# A minibinder against a PqqD family protein

The target was a PqqD family protein from Ktedonobacterales, or possibly one domain of it: MLQRNQAVLWRELAGEAVLLDPQAGCSYNLNQVGTFIWKLLDGAHSPQEIATEIAQYYDIGYEQALLDVEKLIANLQQHNLLLAPPV

The starting design was a 90-residue minibinder: SPNGPQIHMSFSFVLRRISDTKAIADAKLYEYIGDDPYLVAKIRLTFKKDKKAGEWYLPKLKIVSATKPLTKKEKKVLAVVTDQKIEVLQ

Backbone model:
């Protein structure tokens, strides 16, 4: 299961995660929904389980929640903010 | 969806150590519209090392250029990122 890259420093500011990749010299600020997902990317949740939680918490359809979760995951992977899954 | 999960702000830094006690970071602040980053500001951070305490700190920050004034949120995020950069300098 996907998890946050442990080399990425992060803190929460007013419900929004501020991420720093010290090697790349870049930081990223997630919105509140993105922060909710980021916290669940802990190696113990599948994208489907995260989408179930998002759909319930924000009262939206599961299919839309899964699309949103998968889009954010792809963006986080593109920026090397998640650990690569085992081969 | 404009309210879906997203990265909505980022900083890109170029850090240069000038000496054992001075470093400069040239930072670019971006705001996102959808997946596209847009440059909002260029900022110069000048870091110094207090030789007595042995700790890095930020005595000076200059907004070199900006398309608009930085928001309160952007200033708070910049403070967080600055503290993270000080940790990296140690």
């Amino acid at each position: 299961m996907l998890q946050r890259n442990q080399a990425v420093l992060w803190r929460e500011l007013a419900g929004e995660a501020v991420l720093l990749d010290p090697q790349a010299g870049c930081s990223y600020n997630l919105n509140q929904v993105g922060t909710f997902i980021w916290k669940l990317l802990d190696g113990a949740h599948s994208p489907q389980e995260i989408a179930t939680e998002i759909a319930q918490y924000y009262d939206i359809g599961y299919e839309q929640a899964l699309l949103d979760v998968e889009k954010l995951i792809a963006n986080l992977q593109q920026h090397n903010l998640l650990l690569a899954p085992p081969v | 969806s404009p309210n879906g999960p997203q990265i909505h702000m980022s900083f890109s830094f170029v850090l240069r150590r000038i000496s054992d006690t001075k470093a400069i970071a040239d930072a670019k602040l971006y705001e996102y519209i959808g997946d596209d980053p847009y440059l909002v500001a260029k900022i110069r951070l000048t870091f110094k090392k207090d030789k007595k305490a042995g700790e890095w700190y930020l005595p000076k920050l200059k907004i070199v250029s900006a398309t608009k004034p930085l928001t309160k949120k952007e200033k708070k995020v910049l403070a967080v990122v600055t503290d993270q950069k000080i940790e990296v300098l140690q």

The site centred on a target strand running from Gly25 to Leu30, with which the binder's first strand paired through backbone hydrogen bonds. On one side, binder Pro5 rested against the target's helices at Val33, Ile37, Asp68 and Leu72. On the other, the binder's helix covered target Leu13, Val18 and Leu20, a nonpolar patch flanked by salt bridges to target Arg11 and Glu16.

All structures were computer models, and the effects on binding were predicted from them rather than measured. Each trial modified the current lead, initially the starting design, and was compared with it.

## Trial 1: p.Met9Asp

The p.Met9Asp substitution caused a large predicted loss. Met9, in the binder's pairing strand, had touched target Asn29 and shared a backbone hydrogen bond with it. The variant could not be placed reliably, so its contacts were unknown. Aspartate's charge and poor strand propensity may both have hindered pairing.

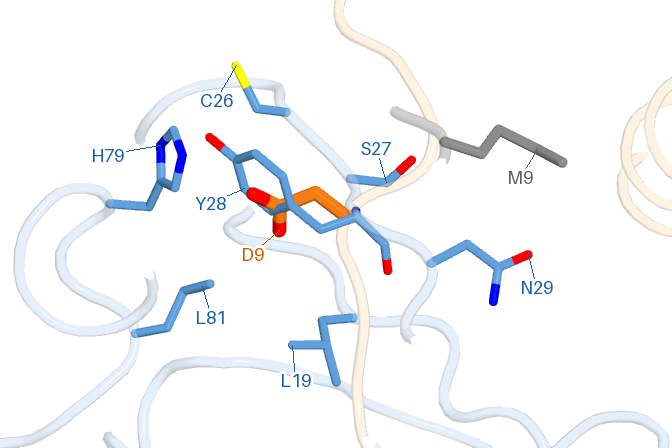
Binder p.Met9Asp laid onto the earlier pose, with the old side chain gray, the new one orange and target residues, including Cys26, Tyr28 and Asn29, blue. Here and below, any dashes link polar atoms that lie close in one sampled model; the text goes by what most predictions agree on, which may be fewer bonds.

## Trial 2: p.Val77Leu

With p.Val77Leu in the binder's helix, the design ranked lower. Both side chains lay against target Val18 and Asn29, so the extra bulk reached no new partner. The contacts did not explain the loss.

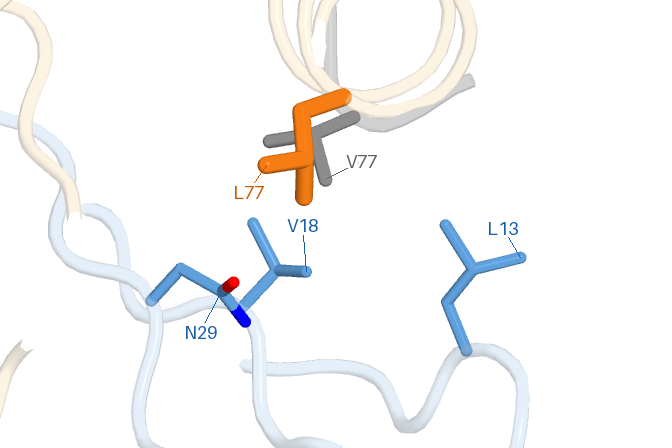
Binder p.Val77Leu beside target Leu13, Val18 and Asn29.

## Trial 3: p.Ile7Gln

The calculation strongly disfavored p.Ile7Gln. Isoleucine had extended from the binder's strand to target Tyr28 and Leu30, whereas the variant had no dependable binding arrangement. A flexible, polar amide was probably a poor match for this largely hydrophobic surface.

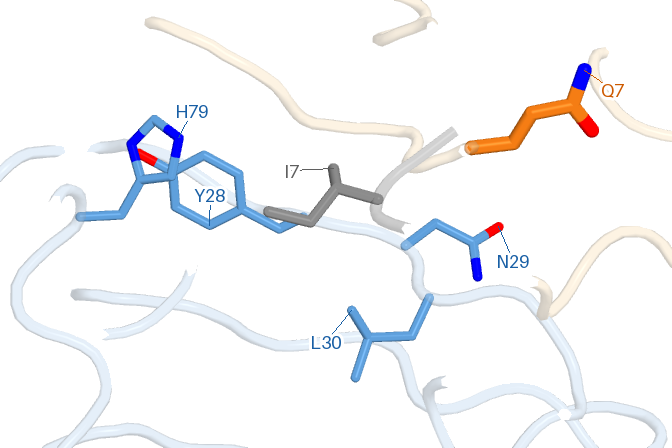
Binder p.Ile7Gln laid onto the earlier pose near target Tyr28, Leu30 and His79.

## Trial 4: p.Gln6Glu

Predicted affinity was lower with p.Gln6Glu. This binder loop residue kept its backbone hydrogen bonds to target Asn31 and added packing there, while binder Met9 lost its packing against target Asn29. These small shifts offered no clear cause, and the starting design remained the current lead.

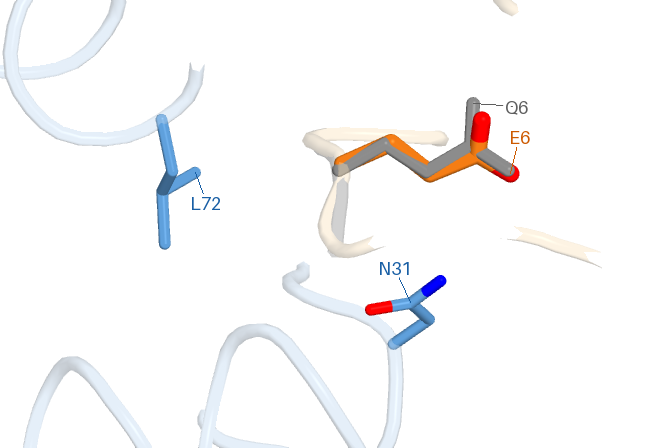
Binder p.Gln6Glu with target Asn31 and Leu72.

## Trial 5: p.Gln84Leu

The helix substitution p.Gln84Leu gave a predicted gain and was carried forward. Glutamine had contacted target Leu20, and leucine reached target Arg11 as well. Elsewhere, binder Lys85 met target Leu20 and binder Asp35 hydrogen-bonded to target Asn75, although binder Met9 lost its packing against target Asn29. Leucine plausibly covered the nonpolar patch without the cost of stripping water from an amide.

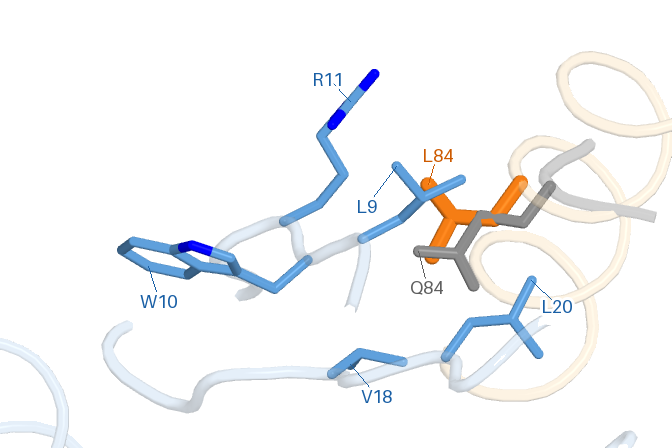
Binder p.Gln84Leu among target Leu9, Trp10, Arg11, Val18 and Leu20.

## Trial 6: p.Phe13Met/p.Lys73Glu

The pair p.Phe13Met/p.Lys73Glu ranked lower than the current lead. In the binder's strand, methionine preserved the backbone hydrogen bond to target Gly25 but not the ring's packing. In the helix, glutamate replaced a salt bridge to target Glu16 with neighboring negative charges. The bond from binder Asp35 to target Asn75 also disappeared. Repulsion and reduced packing were both credible causes, but could not be separated.

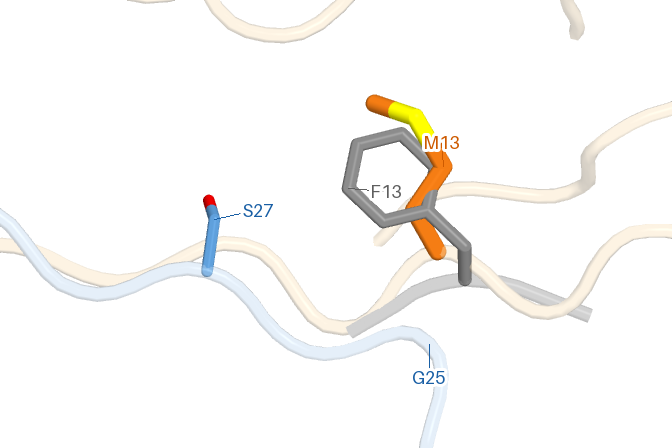
Binder p.Phe13Met beside target Gly25 and Ser27.

## Trial 7: p.Lys76Glu

Predicted affinity was essentially unchanged by p.Lys76Glu, which was not retained. Either residue only grazed target Leu13 from the binder's helix, which probably explained why reversing the charge mattered little.

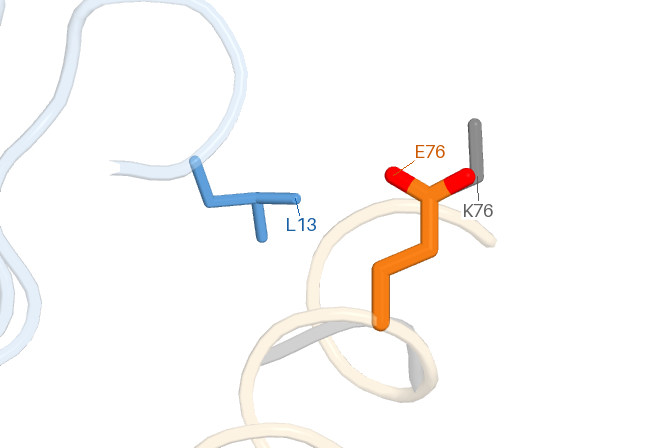
Binder p.Lys76Glu near target Leu13.

## Trial 8: p.His8Arg

The calculation favored p.His8Arg, and it entered the current lead. Histidine's hydrogen bond to target Glu16 became a salt bridge, while backbone pairing with target Asn29 and contact with target Asn31 persisted. Binder positions 7 and 8 both lost contact with target Leu30. A long, positive side chain beside the carboxylate may have supplied the gain in this setting.

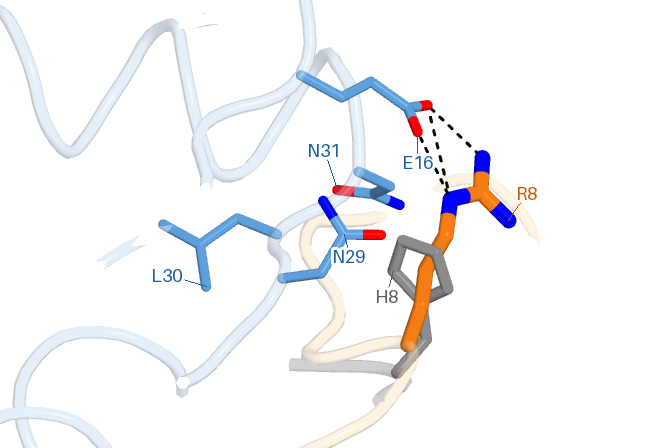
Binder p.His8Arg with target Glu16, Asn29, Leu30 and Asn31.

## Trial 9: p.Ser10Ala

A predicted loss followed p.Ser10Ala in the binder's strand. Alanine lay against target Tyr28 just as serine had, so the contacts left the cost of removing the hydroxyl unexplained.

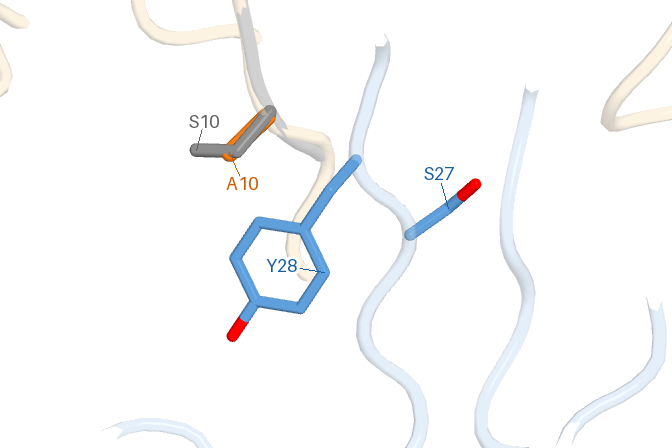
Binder p.Ser10Ala beside target Ser27 and Tyr28.

## Trial 10: p.Ile7Leu

The p.Ile7Leu variant ranked far lower. Isoleucine had touched target Tyr28, and leucine additionally reached target Leu30, Asn75, Leu76 and Leu81. Binder Phe11 lost its packing against target Ser27, but this did not obviously account for so large a decline. Broader contact was no guarantee of higher predicted affinity.

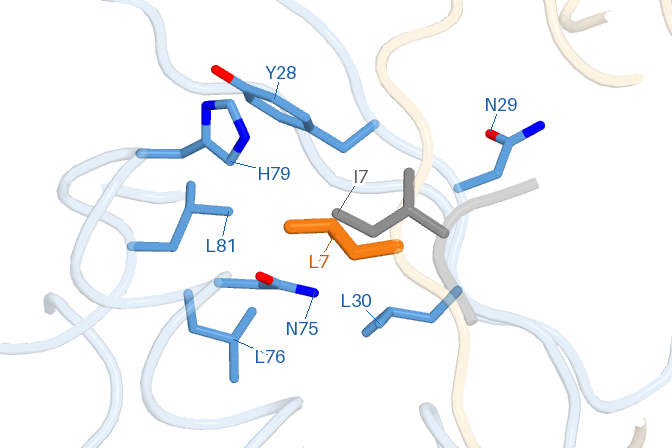
Binder p.Ile7Leu among target Tyr28, Leu30, Asn75, Leu76 and Leu81.

## Trial 11: p.Met9Gln

The p.Met9Gln substitution was disfavored by the calculation. Glutamine settled against target Cys26 and Tyr28, but the backbone hydrogen bond to target Asn29 was lost. Binder Arg8 also gave up its salt bridge to target Glu16 and its packing there and at target Asn29. Together with the aspartate result, this suggested that binder position 9 preferred a nonpolar side chain.

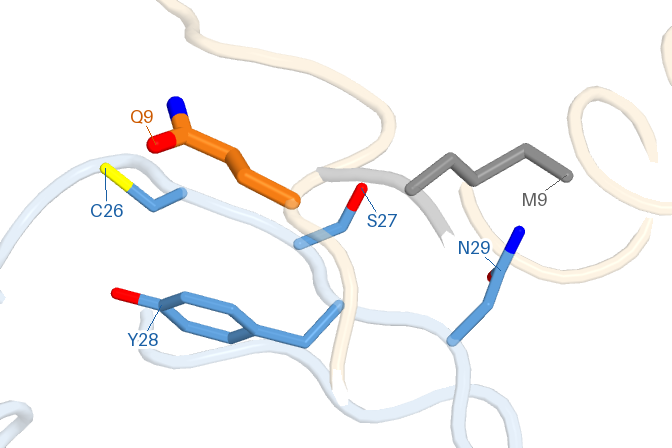
Binder p.Met9Gln along target Cys26, Ser27, Tyr28 and Asn29.

## Trial 12: p.Ile7Leu/p.Lys85Leu

The combination p.Ile7Leu/p.Lys85Leu ranked higher and became the current lead. Binder Leu7 again reached beyond target Tyr28 to Leu30, Asn75, Leu76 and Leu81, while Leu85 in the binder's helix took over lysine's contact with target Leu20. Binder Met9 gained packing against target Cys26 and Tyr28, as did binder Gln6 against target Asn31. Binder Arg8 lost its salt bridge to target Glu16 and its packing there and at target Asn29.

Only p.Lys85Leu distinguished this variant from that of trial 10, so it made the difference when Leu7 was present, perhaps by giving target Leu20 a fully nonpolar partner. Its effect alone was not tested.

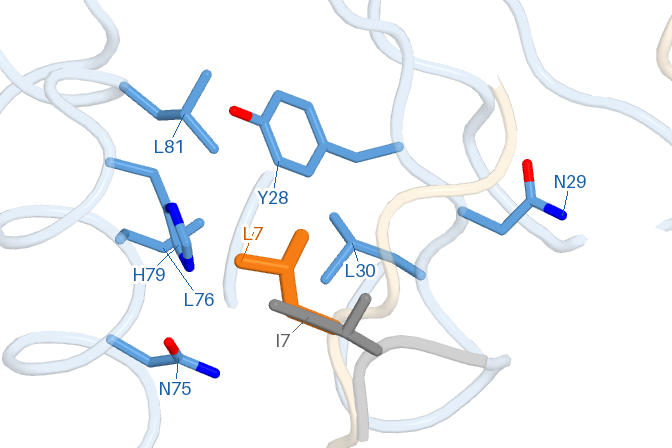
Binder p.Ile7Leu with target Tyr28, Leu30, Leu76, His79 and Leu81.

## Trial 13: p.Val88Leu

The ranking hardly moved with p.Val88Leu, and valine stayed. Near the end of the binder's helix, both residues rested on target Pro22, and the larger one found no additional partner.

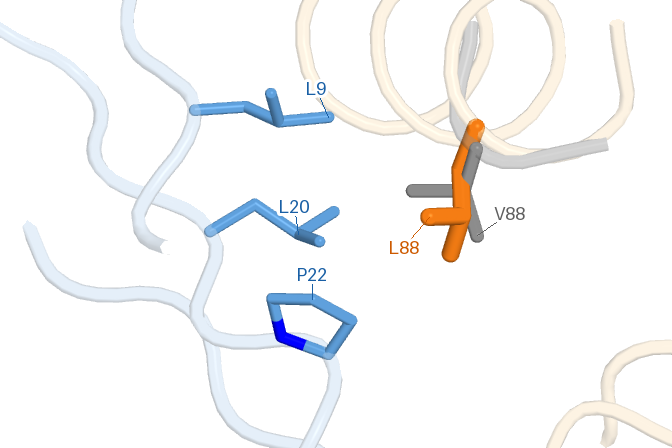
Binder p.Val88Leu near target Leu9, Leu20 and Pro22.

## Trial 14: p.Ser10Ile/p.Val81Thr

The pair p.Ser10Ile/p.Val81Thr was about neutral in the calculation and was not kept. Isoleucine maintained backbone pairing with target Ser27 and touched target Asn29, but forfeited serine's other hydrogen bonds to Ser27. From the binder's helix, threonine hydrogen-bonded to that same target serine, which valine had only brushed. Binder Phe11 exchanged a hydrogen bond there for packing, and binder Val88 reached target Leu9. These gains and losses may have cancelled.

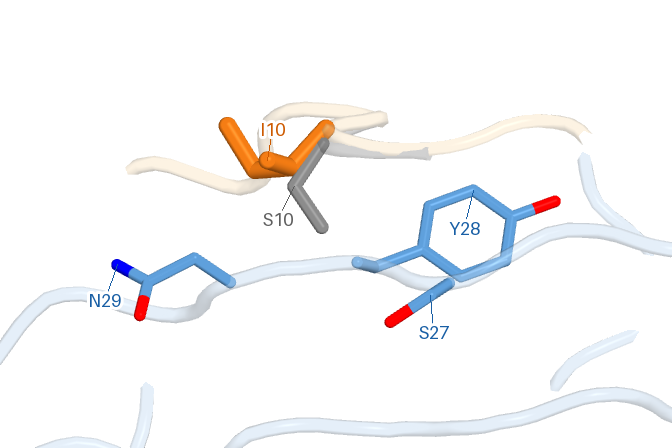
Binder p.Ser10Ile beside target Ser27, Tyr28 and Asn29.

## Trial 15: p.Pro5Phe/p.Arg8Met

Predicted affinity fell with p.Pro5Phe/p.Arg8Met. The binder's loop proline had fitted against target Val33, Ile37, Asp68 and Leu72, of which phenylalanine retained only Leu72. Methionine lost backbone pairing with target Asn29 and scarcely reached it. Binder Gln6 also lost a hydrogen bond to target Asn31, and binder Leu84 a contact with target Leu9. The loop and adjoining strand seemed to loosen, though neither substitution could be blamed individually.

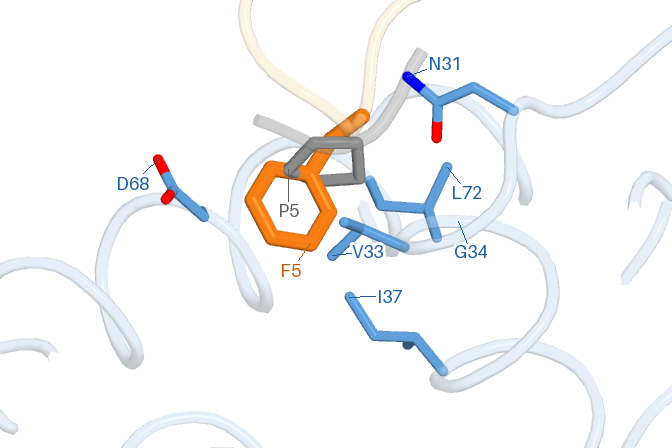
Binder p.Pro5Phe with target Val33, Ile37, Asp68 and Leu72.

## Trial 16: p.Leu7Tyr

The p.Leu7Tyr variant ranked about level with the current lead and was not adopted. Tyrosine kept contact with target Tyr28, Leu30 and Asn75, hydrogen-bonded to the last, and exchanged target Leu76 and Leu81 for His79. Binder Arg8 regained its salt bridge to target Glu16, while binder Gln6 and Met9 lost packing. The site apparently accommodated an aromatic ring without net benefit.

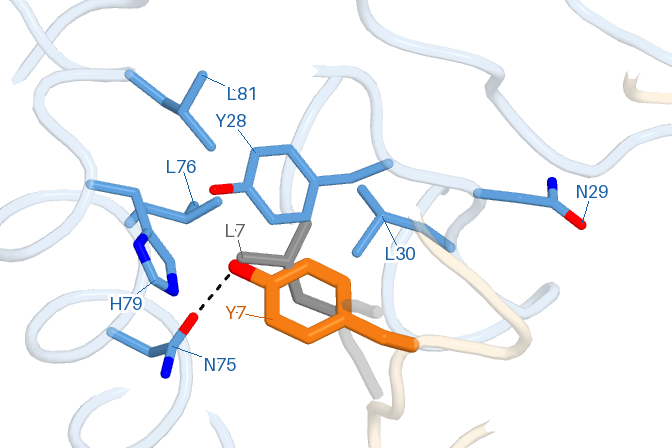
Binder p.Leu7Tyr among target Tyr28, Leu30, Asn75 and His79.

## The final design

The best design came from trial 12. It carried p.Ile7Leu/p.His8Arg/p.Gln84Leu/p.Lys85Leu, ranked far higher than the start and had a confidently predicted interface.

Its sequence was: SPNGPQLRMSFSFVLRRISDTKAIADAKLYEYIGDDPYLVAKIRLTFKKDKKAGEWYLPKLKIVSATKPLTKKEKKVLAVVTDLLIEVLQ

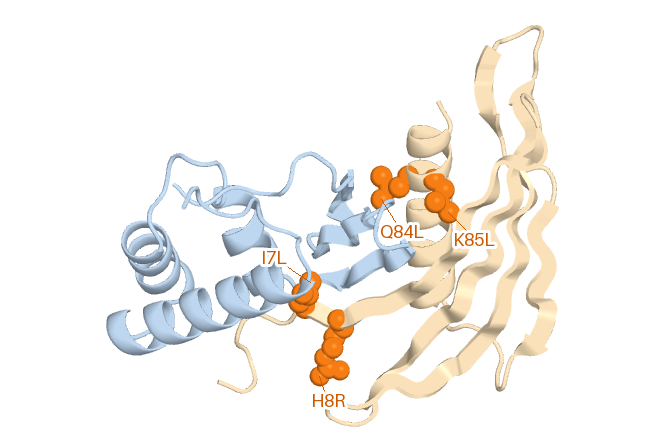
The final complex, with the target pale blue, the binder pale orange and side chains that differ from the start as orange spheres.

## What the predictions favored

The predictions favored a binder whose residues 6, 8, 10, 11 and 13 paired through their backbones with the target between Gly25 and Asn31. Around this pairing, the preferred binder had compact Pro5 against the target's helices, nonpolar Met9 by target Cys26 and Tyr28, and aromatic Phe13 by target Gly25, although Pro5 and Phe13 were varied only in double substitutions. Binder position 7 suited a largely hydrophobic residue, with leucine favored only alongside Leu85. Arginine was preferred to histidine at position 8, though its salt bridge did not persist.

Along the binder's helix, the calculation favored nonpolar cover for target Val18 and Leu20, supplied by Val77, Val80, Leu84 and Leu85. At the margins, binder Lys73 and Glu87 complemented the charges of target Glu16 and Arg11, while binder positions 76 and 88 tolerated the changes tried.

The binder substitutions to avoid, according to the predictions, were aspartate or glutamine at position 9, glutamine at 7, glutamate at 6, alanine at 10 and leucine at 77. A negative charge beside target Glu16 was also suspect, though never tested alone.